The target is a chalcone isomerase domain-containing protein from Idiomarinaceae, and the sequence shown may be a single domain of it.

Target sequence: MSLANRKTGYLSALAILLVSAWQSNAQAQSCQIEPLSELKKVGETRLSVWLWDVYDATLYTAEGNYPDGGRRALQLVYLRDIKAADLIETTEEEWQKQGIAIDQQAQQWLKQLTSIWPDVNEGDCLVLVEGEQGEAIFYNAEKRLGEIDSQRFTDDFLAIWLSEKSRFKEERQQLIGAQP

The binder is a helical miniprotein of 73 residues.

Starting sequence: NEEKKEKLKEMLETVEEMIEKVKNNPGRREMYFMLKFFEKELEKVLQGDVDDAEFEELVAIFKEIKEIYKKSQ

The predicted pose of the binder on its target:
Amino acid sequence: MSLANRKTGYLSALAILLVSAWQSNAQAQSCQIEPLSELKKVGETRLSVWLWDVYDATLYTAEGNYPDGGRRALQLVYLRDIKAADLIETTEEEWQKQGIAIDQQAQQWLKQLTSIWPDVNEGDCLVLVEGEQGEAIFYNAEKRLGEIDSQRFTDDFLAIWLSEKSRFKEERQQLIGAQP
Amino acid sequence: NEEKKEKLKEMLETVEEMIEKVKNNPGRREMYFMLKFFEKELEKVLQGDVDDAEFEELVAIFKEIKEIYKKSQ
């Protein structure tokens, strides 16, 4: 029996290589949704409430700079479970703190969000992508959730983080690429 | 251990009462989330064994939350 006739080692090496190919990076990109592939990252931050980290946020624009970078997107990756109703009530409160009026149109937008936004759990994402007409298009990792067809909504919603009046001063600087 | 769990249950009940008082107040949203996240932490800890270090940390957190709550009223 010749040792030269044992080619089983080649088959084992080939099988190992095939198994390694199956471990590609599909899981690592769950919140890197297709609409973001057209955009460039500007900056990122982590938002906390006192002792608790709540989400990681990333700002994208068409040109990769802010404010003159064109079409905007904001990706939120949650670190805590939050009910959709609480997300909506927080949006209203942050608008009020910035002096944004909760007029009849804003009340209608907040109501529309009840049918667009799901509850979020740890690891879930919510992404706003500004459309070509200024609409706010919402996605999670799996699908398009819906839209609000208003440039004013998109501006007022993003102002929560991006306005100079934002109470999230340090986070804003990180999101707009002014600090690391 | 059973004494620590009883104290944590009393703490949880107090936190839940505080949540009810703030949940519908638009100026108290940050306090609401502090209380909700702490409530969740207490609920998780009550499902297992509680050591002395963890208990003392939760007591200290609760004292701080109460001070913040009083100042923000």

The site on the target includes a hydrophobic stretch (Val49, Trp50, Leu51, Trp52, Val54), an acidic helix (Asp86, Glu89, Glu93) and charged loop residues (Arg80, Asp81, Arg167). All structures and outcomes here come from prediction, not measurement. Each design is made from and compared with the working design, the best so far, which is initially the starting sequence.

## Design 1

Binder Phe38 rests against target Trp52, and binder Ile65 against target Trp50. What does F38L/I65E do?

Result: Predicted affinity is far lower, and no reliable binding arrangement emerges. Losing an aromatic ring, placing a charge beside Trp50, or both may be responsible.

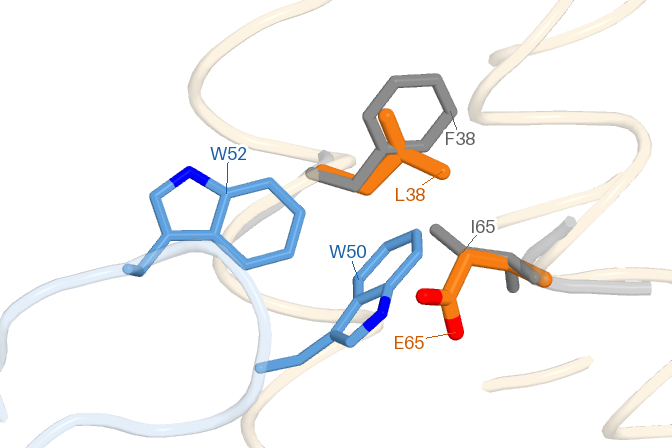
F38L/I65E is overlaid on the earlier pose by target Trp50 and Trp52, with old side chains gray, new ones orange and target residues blue. Throughout, dashed lines are the polar contacts of just the one model drawn; the text follows the consensus of the predictions, so the two can differ.

## Design 2

Binder Phe37 touches target Trp52, Val54 and Arg80, while binder Glu64 lies against target Trp50. How does F37V/E64I fare?

Result: The calculation strongly disfavors it and cannot place the binder with confidence. Valine probably lacks the ring's reach, though E64I may contribute.

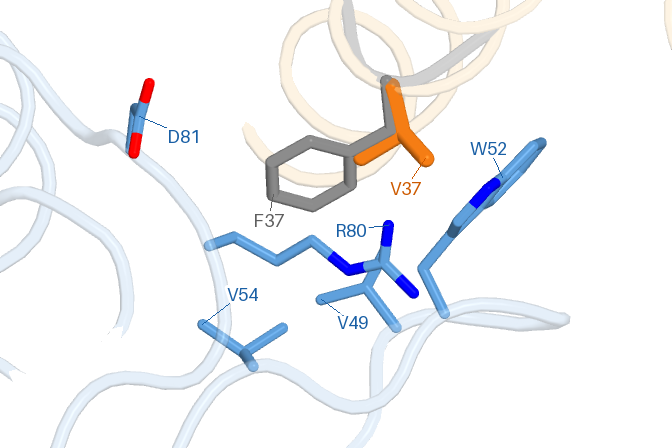
F37V is overlaid on the earlier pose near target Trp52, Val54 and Arg80.

## Design 3

Binder Arg29 forms salt bridges with target Asp86, Glu89 and Glu93, and binder Glu64 meets target Trp50. What follows from R29K/E64D?

Result: Predicted affinity falls sharply, leaving the binding geometry uncertain. Both charges are preserved, so side-chain length or shape seems to matter at one or both positions.

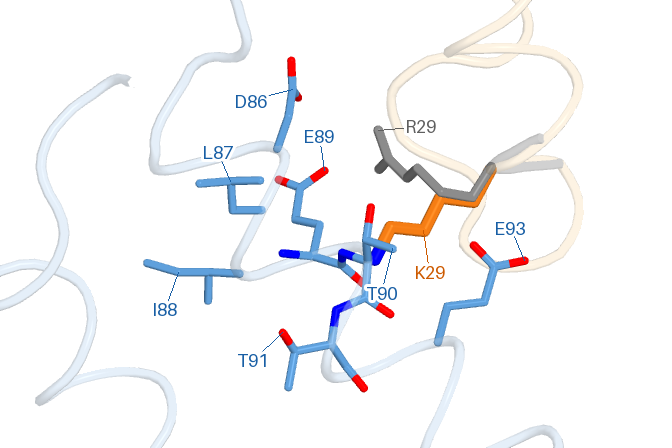
R29K is overlaid on the earlier pose beside target Asp86, Glu89 and Glu93.

## Design 4

Binder Ile61 contacts target Trp50 and Leu51, and binder Ile65 shares Trp50. What is the effect of I61M/I65V?

Result: Predicted affinity is lower. Both residues keep their partners, and Met61 also reaches target Trp52. Binder Glu30 gains contact with target Val49, while binder Arg29 loses its salt bridge to target Glu93. The smaller valine may cover Trp50 less well, but the contacts offer no clear explanation.

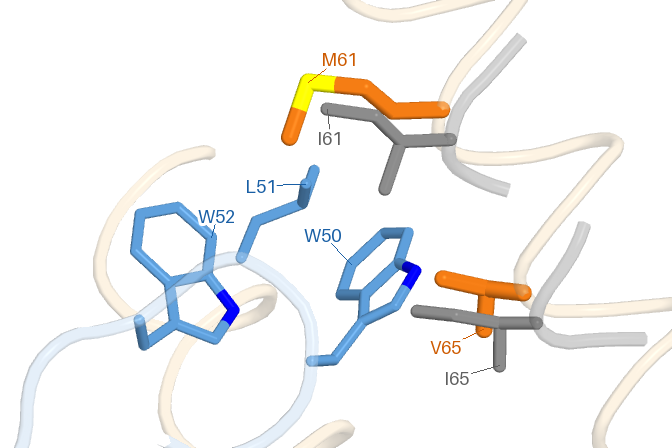
I61M/I65V is shown with target Trp50, Leu51 and Trp52.

## Design 5

Binder Phe38 and Ile65 sit against target Trp52 and Trp50, respectively. How does F38Y/I65A compare?

Result: It is heavily disfavored by the calculation. Tyr38 and Ala65 still touch the same tryptophans, but the binder shifts and its Phe37 picks up target Ile82. Alanine may leave a gap, or tyrosine's hydroxyl may suit the nonpolar surroundings poorly.

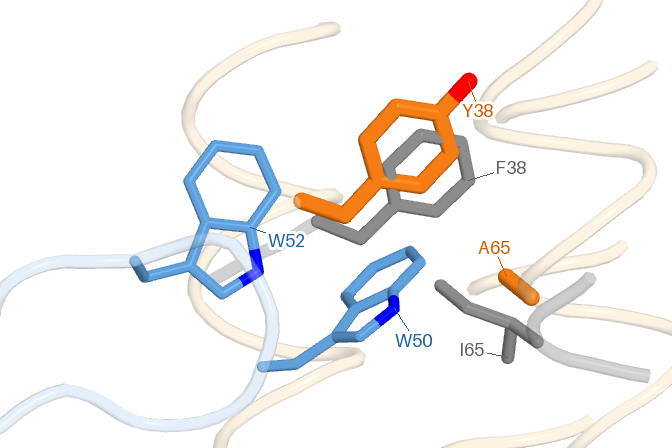
F38Y/I65A is shown with target Trp50 and Trp52.

## Design 6

Binder Asn25, in a loop, has no lasting target contact, while Glu30, in helix 2, pairs with target Arg167. What happens with N25A/E30D?

Result: Predicted affinity is higher, and this becomes the working design. Asp30 keeps the salt bridge, despite lying near the like charge of target Glu94. Binder Gly27 gains a backbone hydrogen bond to target Glu93 as binder Arg29 loses its salt bridge there. Either change might help the loop settle against the acidic helix.

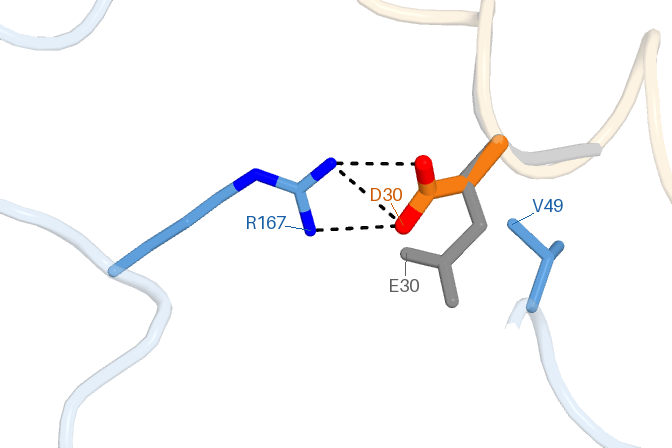
E30D is shown near target Val49 and Arg167, with the old binder overlaid on the new pose.

## Design 7

Binder Arg29 now bridges to target Asp86 and Glu89 and lies along Glu89 and Glu93. Binder Glu54, in helix 3, has no regular partner. What does R29N/E54D do?

Result: The calculation disfavors it. The binder moves, and its Asn29 and Lys23 meet target Lys97. Binder Tyr32 switches from target Asp86 to Glu93, and binder Gly27 loses its hydrogen bond. Asparagine may be too short and polar to lie along the acidic helix.

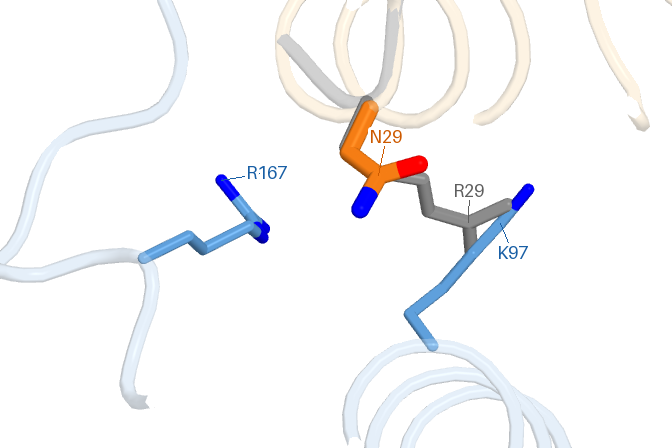
R29N is shown with target Lys97 and Arg167, with the old binder overlaid on the new pose.

## Design 8

In binder helix 2, Met34 leans on target Trp50, and Val45 makes no consistent target contact. How does M34Y/V45W fare?

Result: Predicted affinity is much lower, with no dependable model of the complex. A rigid tyrosine may not fit where flexible methionine does, although the bulky Trp45 could also disturb the binder.

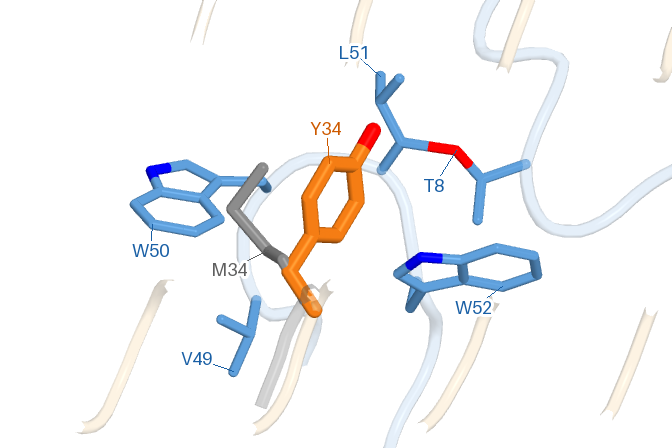
M34Y is shown among target Val49, Trp50, Leu51 and Trp52.

## Design 9

Binder Lys40 forms a salt bridge with target Asp81, and binder Lys44 grazes target Met1. What comes of K40R/K44L?

Result: Predicted affinity is about the same, so the working design stays. Neither new residue holds a target contact, which suggests that the salt bridge contributes little.

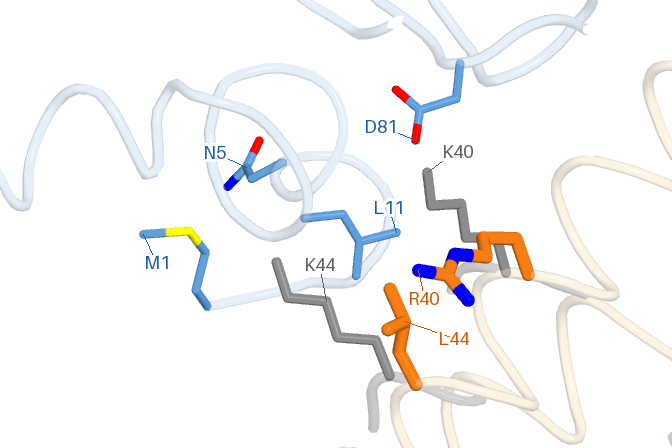
K40R/K44L is shown with target Met1, Asn5, Leu11 and Asp81.

## Design 10

In binder helix 3, Ala53 has no stable target partner, and Ile68 touches target Trp50. What is the effect of A53E/I68K?

Result: The pair is favored by the calculation and carried forward. Lys68 still lies against Trp50, Glu53 has no steady partner, and binder Met34 gains contact with target Trp52. Lysine's hydrocarbon stem may cover the ring while its charge stays in water, but neither change is tested alone.

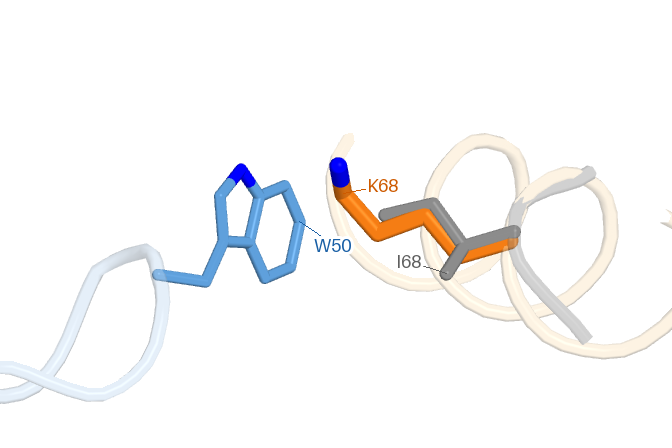
I68K is shown beside target Trp50.

## Design 11

Binder Arg29 has salt bridges to target Asp86 and Glu89 and a backbone hydrogen bond to Glu93. Binder Ile65 contacts target Trp50. How does R29M/I65L compare?

Result: Predicted affinity is higher, and both changes join the working design. Met29 lies along all three acidic residues and keeps the backbone bond, while Leu65 stays on Trp50. Binder Arg28 now forms a salt bridge with target Glu89, binder Glu57 reaches target Leu3, and binder Tyr32 loses its hydrogen bond to target Asp86. Fit may matter more than charge at position 29, or leucine may suit Trp50 better.

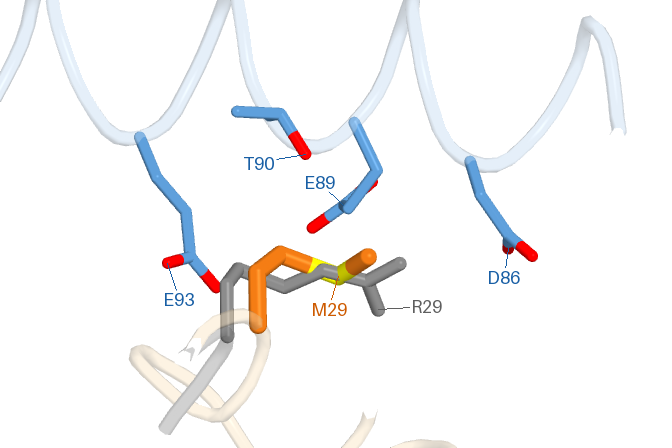
R29M is shown with target Asp86, Glu89, Thr90 and Glu93.

## Design 12

Binder Lys40 pairs with target Asp81, while Asp51, in a binder loop, has no persistent target contact. What does K40Q/D51L do?

Result: The calculation has no clear preference, and neither change is kept. Gln40 hydrogen-bonds to the backbone of Asp81, and binder Leu51 finds no partner. Binder Tyr32 regains its hydrogen bond, and binder Phe33 and Phe37 add target Thr90 and Ile82, respectively. Binder Gly27 loses its bond, and binder Glu57 leaves target Leu3, so gains and losses may cancel.

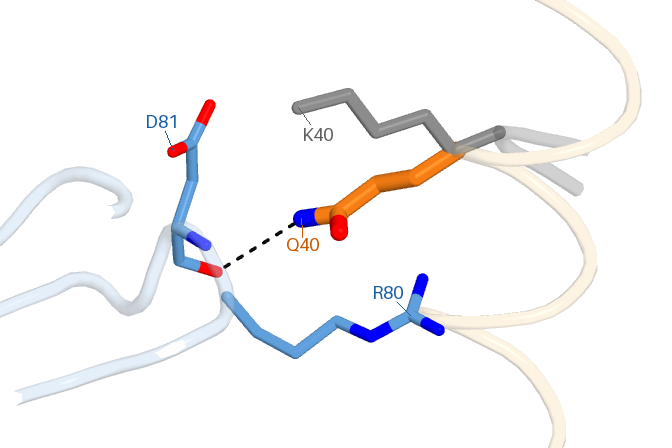
K40Q is shown with target Arg80 and Asp81.

## Design 13

Binder Phe37 sits against target Trp52, Val54 and Arg80, and binder Leu65 against target Trp50. What follows from F37L/L65Q?

Result: Predicted affinity is far lower, and the binder's placement becomes unreliable. Removing the ring, putting a polar amide against Trp50, or both probably undermine the hydrophobic contact.

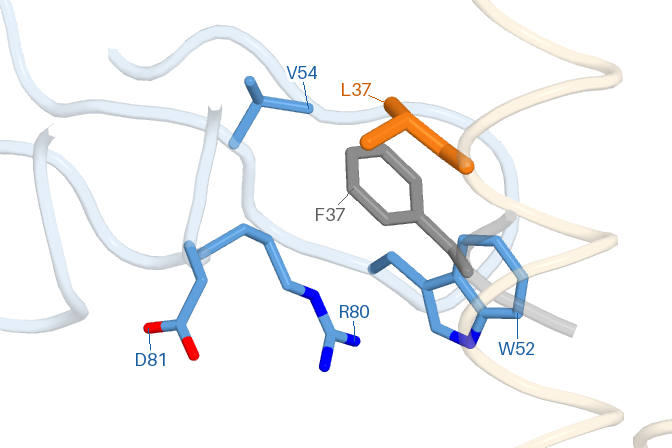
F37L is shown with target Trp52, Val54, Arg80 and Asp81.

## Design 14

Binder Lys40 bridges to target Asp81, and binder Glu54 lacks a steady partner. How does K40Q/E54D fare?

Result: Predicted affinity is essentially unchanged, and the working design stands. Gln40 again bonds to the Asp81 backbone, while Asp54 only brushes target Met1. The gains at binder Tyr32, Phe33 and Phe37 recur, as does the loss at Gly27. A charge at position 40 appears dispensable.

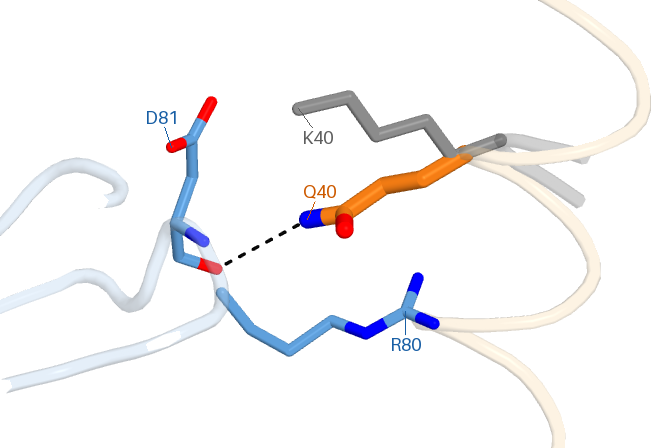
K40Q is shown beside target Arg80 and Asp81.

## Design 15

Binder Arg28 has a salt bridge to target Glu89 and a backbone hydrogen bond to target Glu93. Binder Glu54 has no lasting contact. What happens with R28L/E54D?

Result: The calculation rates it about level, so it is not adopted. Leu28 gives up Glu89 but keeps the backbone bond, Asp54 has no regular partner, and binder Tyr32 recovers its hydrogen bond to target Asp86. The salt bridge seems either minor or compensated.

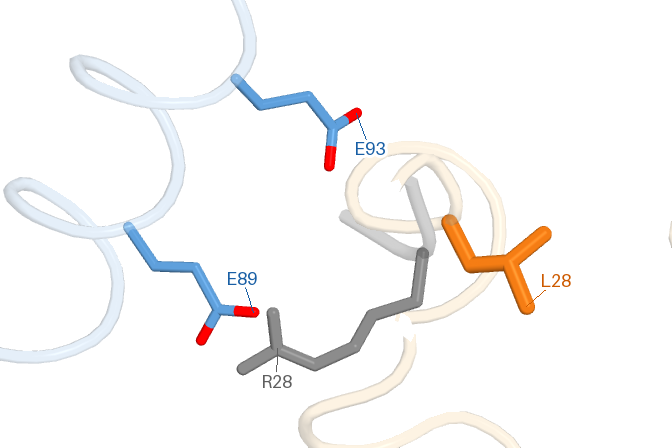
R28L is shown with target Glu89 and Glu93.

## What the predictions favor

The best overall is Design 11, which carries N25A/R29M/E30D/A53E/I65L/I68K. Its interface is modelled with confidence, and its predicted affinity is far higher than that of the starting sequence.

Final sequence: NEEKKEKLKEMLETVEEMIEKVKNAPGRMDMYFMLKFFEKELEKVLQGDVDDEEFEELVAIFKELKEKYKKSQ

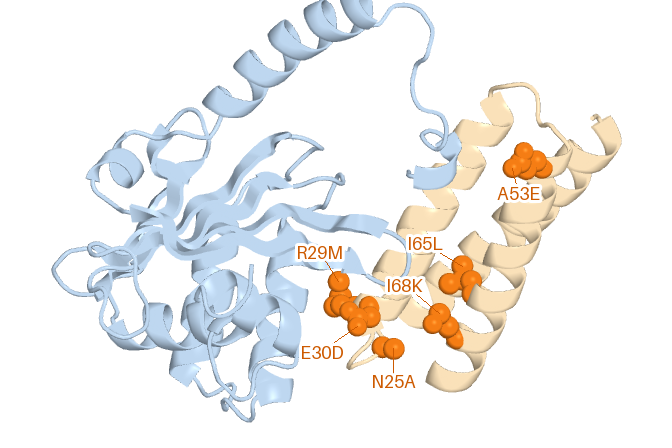
The final complex shows the target in pale blue and the binder in pale orange, with side chains that differ from the start as orange spheres.

Because the changes come in pairs, preferences at single positions are inferences. The interface appears to rest on target Trp50 and Trp52. Binder Met34, Ile61, Glu64, Leu65 and Lys68 surround Trp50, while binder Phe37 and Phe38 cover Trp52. The predictions favor phenylalanine at 37 and 38, flexible methionine at 34 and leucine or isoleucine at 65, and they accept lysine at 68.

Along the target's acidic helix, they favor a long side chain such as methionine at binder position 29, with backbone hydrogen bonds to target Glu93. Aspartate at binder position 30 pairs with target Arg167, whereas the salt bridges from binder positions 28 and 40 appear replaceable.

The disfavored designs suggest what to avoid in the binder: aliphatic residues at 37, leucine or tyrosine at 38, small or polar residues at 65, tyrosine at 34, lysine or asparagine at 29, and possibly replacements for Ile61 and Glu64.